The binder covered a largely hydrophobic surface on a bacterial nuclear transport factor 2 family protein. Two target helices and the neighbouring loops presented aromatic rings, prolines and aliphatic side chains, with an arginine and an asparagine among the polar groups.

Target sequence: MNTNENNNALVIAKAYFEAMANKDIEKLMTLVSDKVTTTSPLGNLEGRESFQNFAEGFARMINKLTLITAFGDNKEAVIVYHSNTIPVPDATVAEYIVVEDNKISSVQVIYDGTPFAAYAATQSKH

Starting design, a 94-residue minibinder: SVDFSEMSEEEIIEYLVEVYAELFRRVAEELGEPLNNGDFAFLLHLAFAGVRVFAEEYGLSDSFVDRFRRALVREYKRRQRPGEEIDFEYFENQ

Predicted starting complex, target first:
């Protein structure tokens, strides 16, 4: 691993995606720092415990994640994937990942909320 | 389809709370297990993101999403399934 990379964050981000797609929370947690921050619409999540709680919930709900693409260098990366989960069978997600000291130090999760807006607008109580 | 143009913001909140509380219930059924804190955090995140887009699209007040979040947490707490260990005080104070 260490002897090989001009693109260390890209390698770590791909390992992160694979661990997440395989619901391997133990492996996933080896990739994040103690001080990892996660940006979400509900606000920031600080530290490993908050990250782990969120990831465990997500993992329980995954049907399938399919990697679309990944880009990165030694310090940062973006993964883009299709997400099929129990509540949301069809979403495209991007995650912007920053690596420090060979650990993920921040994650920003980016996805289009439009399908949820359409979902709410089309629900009927008849 | 629902016609939101004749509804007050409070009526829209009640409608959306019902929609998302029912979604959370159905997710718990499909999992076959009670929701835990991580599950609730993830589901609330999705609901918040969707309603934020909805509120922008319909030009709703700046406070709408926060009021929706509080109402959803309160309503799900009222409907809480046996065995769910969710820290509602934490989520109410987000």
């Amino acid at each position: 691993m260490n002897t090989n990379e001009n693109n260390n964050a890209l390698v770590i981000a791909k390992a992160y995606f694979e661990a997440m797609a395989n619901k391997d929370i133990e492996k996933l947690m080896t990739l994040v720092s103690d001080k990892v921050t996660t940006t979400s619409p509900l606000g920031n999540l600080e530290g490993r415990e908050s990250f782990q709680n969120f990831a465990e919930g997500f993992a329980r709900m995954i049907n399938k994640l399919t990697l679309i693409t990944a880009f990165g260098d030694n310090k940062e990366a973006v993964i883009v994937y299709h997400s099929n989960t129990i509540p949301v069978p069809d979403a495209t997600v991007a995650e912007y990942i920053v690596v420090e000291d060979n650990k993920i130090s921040s994650v920003q999760v980016i996805y289009d909320g439009t399908p949820f807006a359409a979902y709410a607008a089309t629900q009927s109580k008849h | 389809s629902v016609d939101f143009s004749e509804m007050s913001e409070e009526e829209i909140i009640e409608y959306l709370v019902e929609v998302y509380a029912e979604l959370f219930r159905r997710v718990a059924e499909e999992l076959g297990e009670p929701l835990n804190n991580g599950d609730f955090a993830f589901l609330l995140h999705l609901a918040f993101a969707g309603v934020r887009v909805f509120a922008e699209e319909y030009g709703l007040s700046d406070s709408f999403v926060d009021r929706f979040r509080r109402a959803l947490v309160r309503e799900y707490k009222r409907r809480q399934r046996p065995g769910e260990e969710i820290d509602f005080e934490y989520f109410e104070n987000q």

All structures were computed, and each reported effect came from a model's assessment of the interface, not from measurement.

The first candidate brought Leu23Tyr, Glu33Asp and Leu72Met into the starting design and was predicted to tighten binding. In the binder's first helix, Leu23 had rested on target Pro87. Tyrosine kept that contact, hydrogen-bonded to the proline's backbone and reached target Tyr119. Loop residue Asp33 preserved the salt bridge to target Arg60, while position 72 stayed off the interface. The tyrosine was the likeliest contributor, though it was not isolated. All three changes were carried forward in the new incumbent.

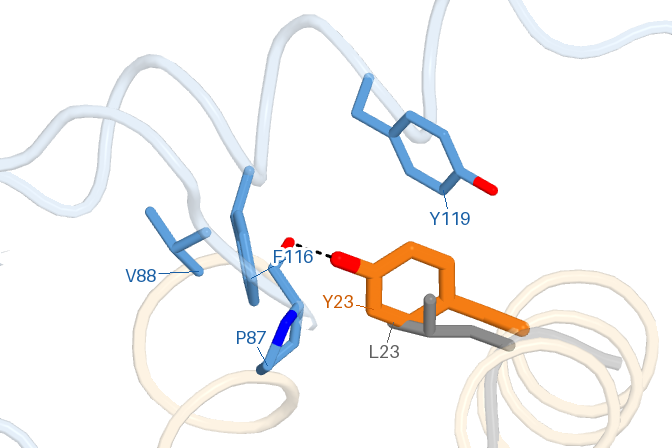
Leu23Tyr beside target Pro87, Val88, Phe116 and Tyr119, with the old side chain gray, the new one orange and target residues blue. Dashes in these pictures mark polar contacts in a single prediction; a bond that most other predictions lack is treated as absent in the text.

With Leu46Ala and Gln94Lys, the binder was expected to bind less avidly. Leu46, in the second helix, had lain against target Pro87, Val88 and Phe116. Alanine reached only Phe116, probably leaving a hydrophobic hollow underfilled. The terminal Gln94 had merely grazed target Leu45, and lysine made no lasting contact.

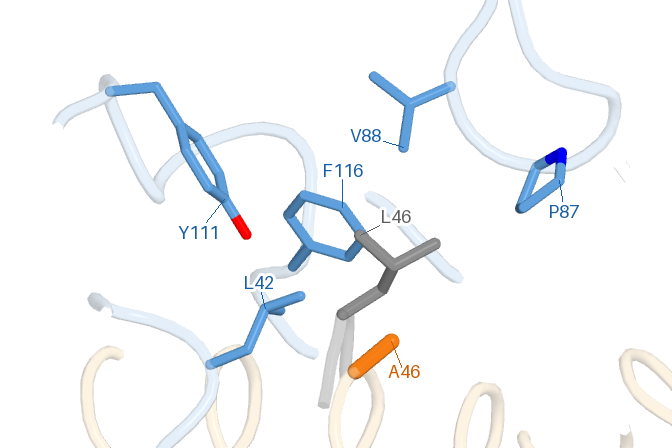
Leu46Ala with target Pro87, Val88 and Phe116.

The Tyr23Trp, Asp39Glu and Leu43Met candidate bound about the same in the model, so the incumbent stayed. Tryptophan gave up the hydrogen bond and target Tyr119 but lay on target Pro87 and Val88. In the second helix, Glu39 kept the salt bridge to target Arg60, and Met43 covered target Met61 and Pro87 as leucine had. Conserving aromatic, acidic and hydrophobic character apparently sufficed.

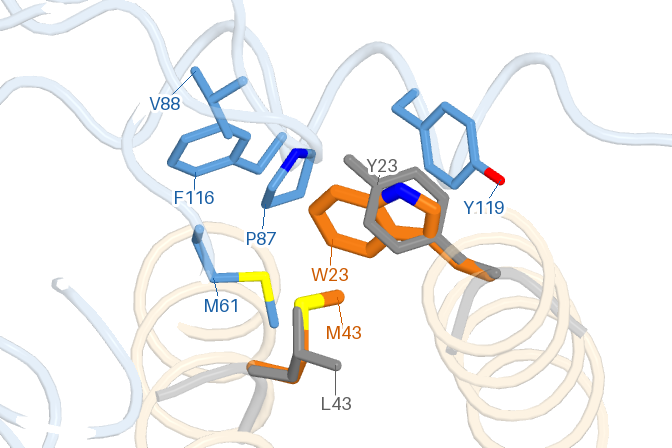
Tyr23Trp and Leu43Met with target Met61, Pro87, Val88 and Tyr119.

Engineered into the incumbent, Leu31Val and Leu44Tyr loosened predicted binding sharply. Leu31, in the first helix, had touched target Arg60 and Ile86, whereas the shorter valine met only Met61. Tyr44 lost leucine's faint contact with target Leu42. The hydrogen bond from binder His45 to target Tyr111 also disappeared, suggesting a disturbance beyond the changed sites.

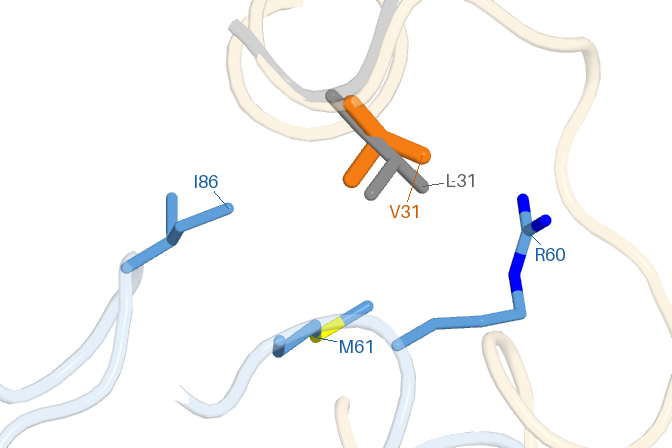
Leu31Val with target Arg60, Met61 and Ile86.

Given Tyr23Phe, Leu46Phe and Phe48Leu, the binder was predicted to hold the target less firmly. Phe23 retained target Pro87 and Tyr119 but had no hydroxyl for the hydrogen bond. Phe46 lost Pro87, while Leu48, also in the second helix, still met target Leu42. Binder Tyr15 and Tyr20 lost their hydrogen bonds to the target backbone too, so the first helix may have shifted.

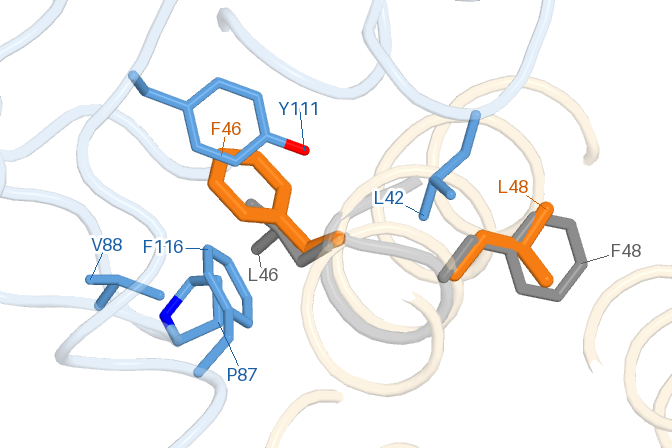
Leu46Phe and Phe48Leu with target Leu42, Pro87, Val88 and Phe116.

For Pro34Lys with Leu43Arg, the computed binding was far worse, and the model could not place the binder reliably. Loop residue Pro34 had only brushed target Arg60, but Leu43 had covered target Met61 and Pro87. Forcing a charge onto that nonpolar patch was a plausible cause, as was losing the proline's rigidity.

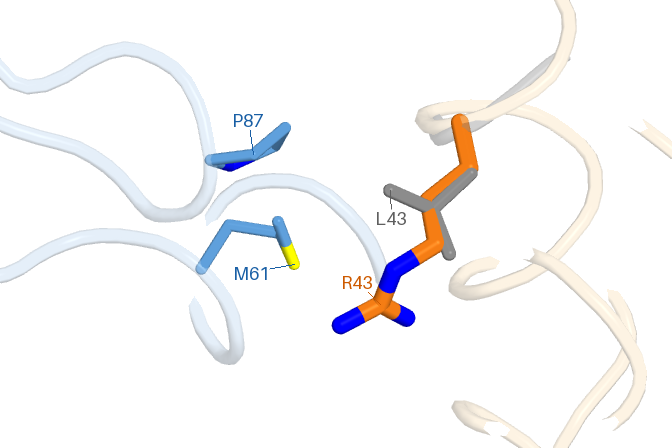
Leu43Arg with target Met61 and Pro87.

Introducing Tyr23Arg and Phe48Leu weakened predicted binding. Arginine still reached target Tyr119 but lost both the packing and the hydrogen bond at Pro87, perhaps because a flexible, charged chain covers proline less well than a ring does. Leu48 scarcely reached target Leu42, and the hydrogen bonds from binder Tyr15 and Tyr20 were again missing.

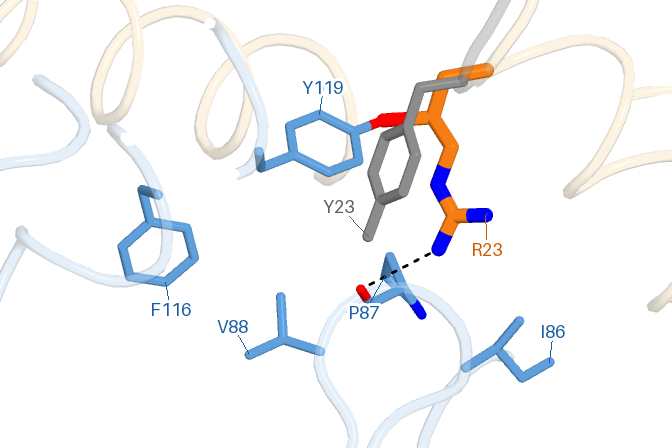
Tyr23Arg with target Pro87 and Tyr119.

With Phe48Met and Arg52Leu, the binder was expected to bind more avidly. Met48 took over phenylalanine's contact with target Leu42. One helical turn along, Arg52 had touched target Pro41 and hydrogen-bonded to its backbone; leucine gave up that bond and settled on Leu42. Two nonpolar side chains apparently suited this hydrophobic loop, and the pair joined the incumbent.

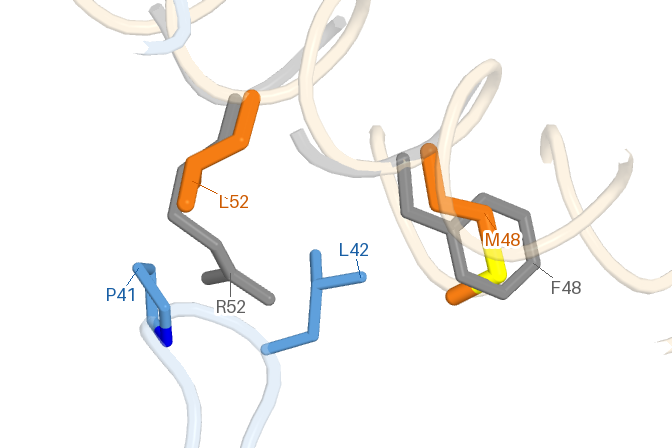
Arg52Leu and Phe48Met with target Pro41 and Leu42.

The Asn37Gln and Leu52Lys candidate came out weaker in the prediction. Early in the second helix, Asn37 had hydrogen-bonded to target Asn53. The longer glutamine touched it without bonding, and binder Gly38 lost its backbone bond to the same residue. Lys52 kept target Leu42 and restored the hydrogen bond to Pro41, which did not rescue the combination.

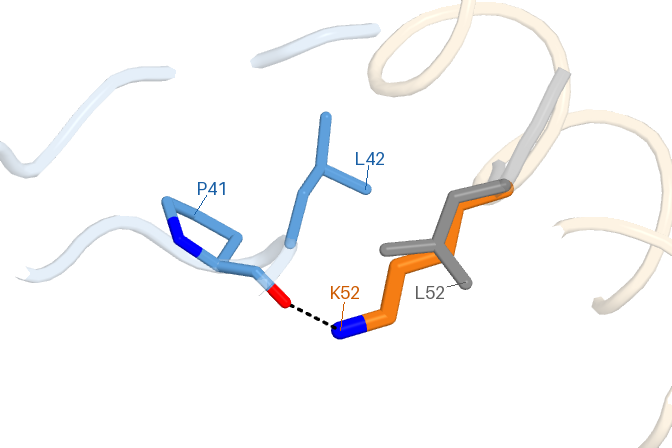
Leu52Lys with target Pro41 and Leu42.

Built into the incumbent, Val73Ile and Tyr76Gln strengthened modelled binding, and both were retained. These third-helix positions had no persistent contact with the target before or after, so the contacts did not explain the gain. An effect on the binder's own fold was possible.

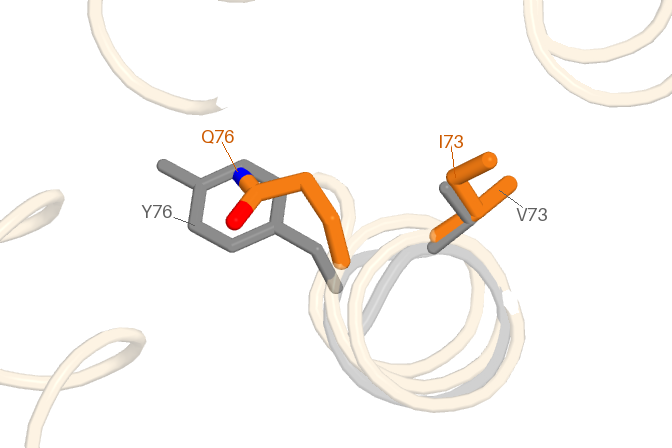
Val73Ile and Tyr76Gln, with no target residue close enough to be drawn.

Carrying Tyr23Met, Asp39Met and Leu52Trp, the binder was expected to grip less well. Met23 kept target Tyr119 but let go of Pro87. Met39 lay against target Arg60 and Met61 as aspartate had, but could not form the salt bridge. Trp52 matched leucine's contacts with target Pro41 and Leu42, although binder Met48 lost its hold on Leu42, possibly through crowding.

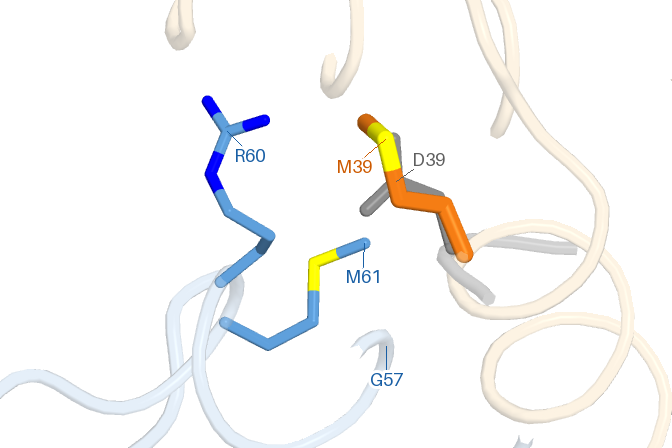
Asp39Met with target Gly57, Arg60 and Met61.

Ala41Val with Leu52Gln gave much poorer predicted binding. In the second helix, Ala41 had only skimmed target Asn53 and Phe54. Valine pressed on Phe54, while the polar Gln52 kept target Leu42 but lost Pro41. Binder Gly38 lost its bond to Asn53, and binder His45 its packing on target Tyr111, as though the added bulk had nudged the helix.

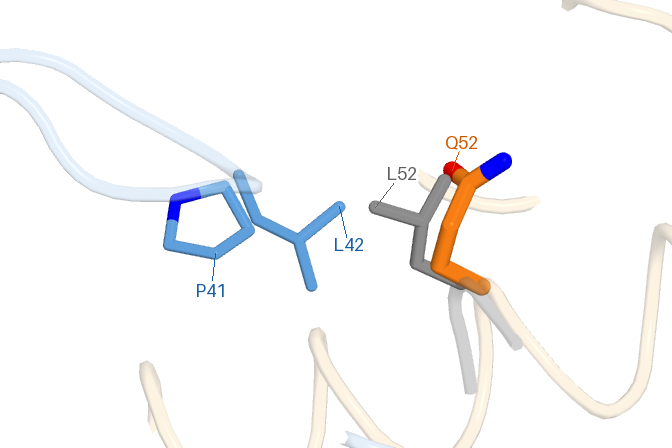
Leu52Gln with target Pro41 and Leu42.

Adding Glu22Leu and Phe42Lys severely weakened predicted binding and left no dependable model of the complex. Glu22, in the first helix, had made no regular contact. Phe42, in the second, had filled a pocket lined by target Phe54, Gly57, Phe58, Met61 and Pro87. Replacing that ring with a charged chain was the more likely cause.

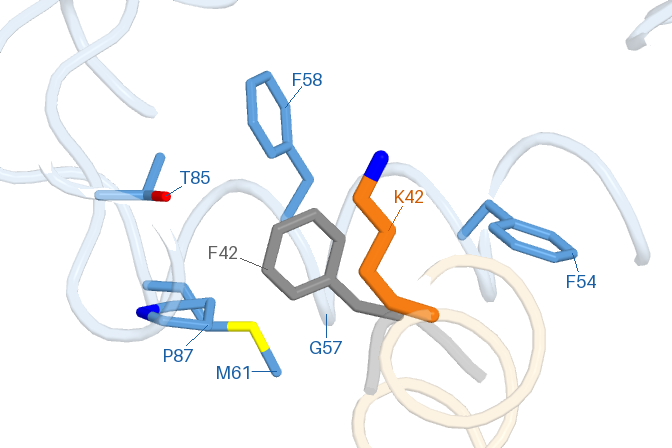
Phe42Lys with target Phe54, Gly57, Phe58, Met61 and Pro87.

With Phe42Gly and Gln94Ile, the binder was expected to bind far less avidly. Glycine vacated the same pocket, leaving just a trace of contact with target Phe54, and may also have destabilized the helix. Ile94 lost only glancing contacts with target Leu45 and Ser50. Taken with the lysine candidate, this suggested that the pocket needed hydrophobic bulk.

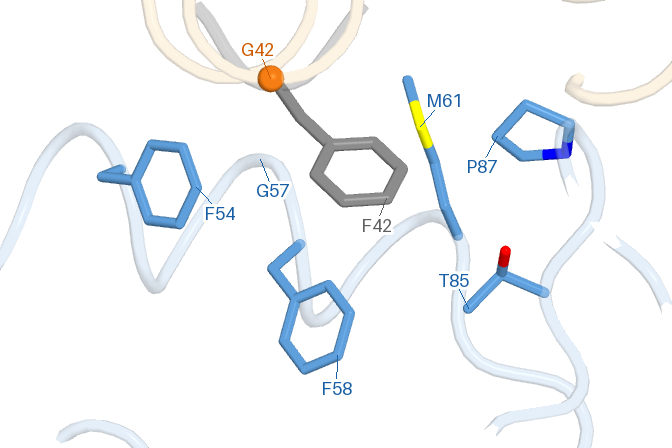
Phe42Gly with target Phe54, Gly57, Phe58, Met61 and Pro87.

The Glu30Gly and Asp33Ala candidate bound worse in the model. Glu30, late in the first helix, had leaned on target Ile86, and Asp33 had paired with target Arg60. The small replacements hardly reached either partner. The lost packing and salt bridge could each have contributed.

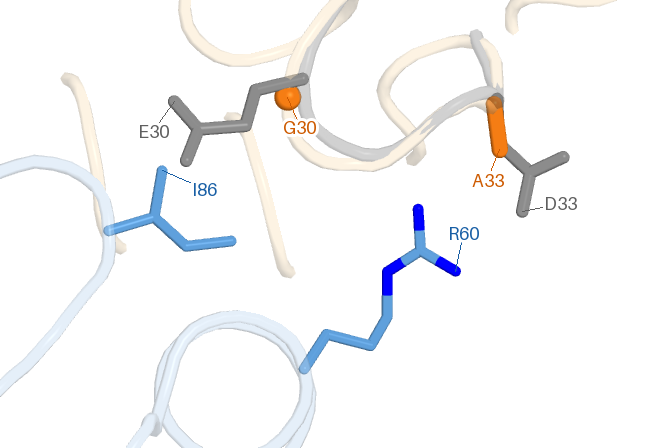
Asp33Ala and Glu30Gly with target Arg60 and Ile86.

Placed in the incumbent, Leu16Met and His45Gln greatly loosened computed binding. First-helix Leu16 had only grazed target Ala120, and methionine made no lasting contact. His45, midway along the second helix, had nestled among target Leu42, Phe54 and Tyr111, hydrogen-bonding to the tyrosine. Glutamine bonded to target Ser40 instead and kept only Phe54 for packing. The site seemed to prefer a flat ring that could both pack and hydrogen-bond.

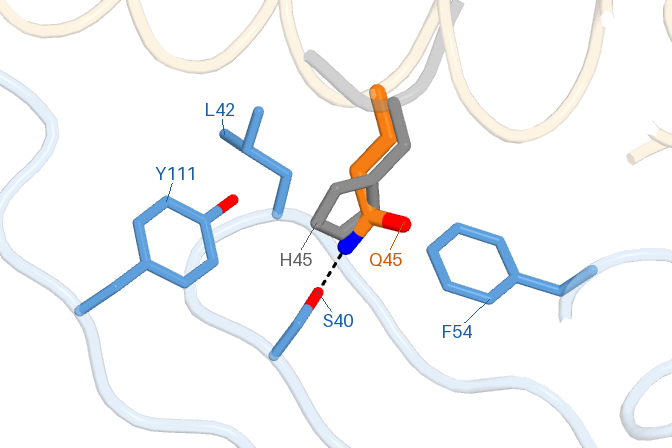
His45Gln with target Ser40, Leu42, Phe54 and Tyr111.

With Val2Thr, Asn37His and Met48Ile, predicted avidity for the target fell. Position 2 stayed off the interface, His37 preserved the hydrogen bond to target Asn53, and Ile48 still met target Leu42. The losses lay nearby, where binder Gly38 no longer bonded to Asn53, His45 no longer packed against target Tyr111, and Leu52 left target Pro41. Despite a few new contacts, the helix probably sat less well.

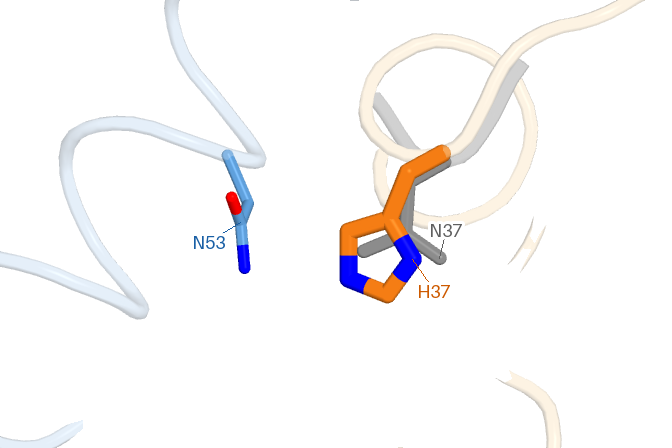
Asn37His with target Asn53.

Tyr20Phe with Gly50Tyr was computed to bind far worse. Tyr20, in the first helix, had hydrogen-bonded to the backbone of target Phe116 and touched Ala120; phenylalanine did neither. Second-helix Gly50 had lain just within reach of target Gly113, Phe116 and Ala117. Tyrosine packed against the last two, but binder Ala49 lost Phe116, suggesting that the ring wedged the surfaces apart.

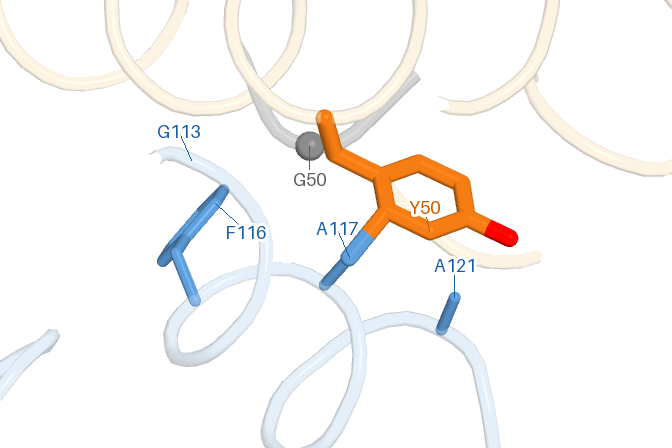
Gly50Tyr with target Gly113, Phe116 and Ala117.

Introduced together, Leu46Phe and Met48Ile cut predicted binding steeply. Phe46 kept target Pro87, Val88 and Phe116, and Ile48 kept target Leu42, although binder Leu52 again lost target Pro41. The contacts did little to explain so large a drop; a rigid ring and a beta-branched side chain may simply have fitted poorly.

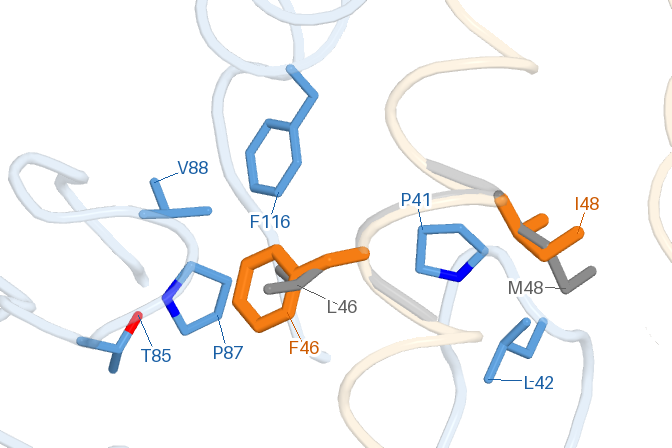
Leu46Phe and Met48Ile with target Pro41, Leu42, Pro87, Val88 and Phe116.

The best design overall combined Leu23Tyr, Glu33Asp, Phe48Met, Arg52Leu, Leu72Met, Val73Ile and Tyr76Gln. It was predicted to bind far better than the starting design, with a confidently modelled interface.

Final sequence: SVDFSEMSEEEIIEYLVEVYAEYFRRVAEELGDPLNNGDFAFLLHLAMAGVLVFAEEYGLSDSFVDRFRRAMIREQKRRQRPGEEIDFEYFENQ

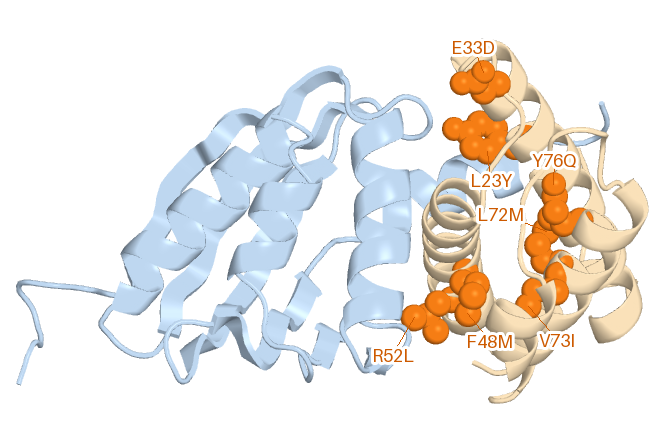
The whole final complex, with the target pale blue, the binder pale orange and side chains that differ from the start as orange spheres.

Because the changes came in groups, the preferences at single positions remained inferences. The predictions favored a hydrophobic core on the binder's second helix: Phe42 in the pocket by target Phe54, Phe58 and Met61, leucine or methionine at 43, and leucine at 46 against target Pro87, Val88 and Phe116. They also favored His45 bonded to target Tyr111, with Met48 and Leu52 covering the target's Pro41 and Leu42.

Around that core, they favored tyrosine or possibly tryptophan at binder position 23 over target Pro87, Tyr20 bonded to the target backbone, and Glu30 and Leu31 beside target Ile86. Acids at binder positions 33 and 39 suited target Arg60, and binder Asn37 and Gly38 suited target Asn53. The predictions argued against charge at binder positions 42 and 43, an emptied pocket at 42, alanine or phenylalanine at 46, polar side chains at 52, and added bulk at 41 and 50, where the second helix ran close to the target.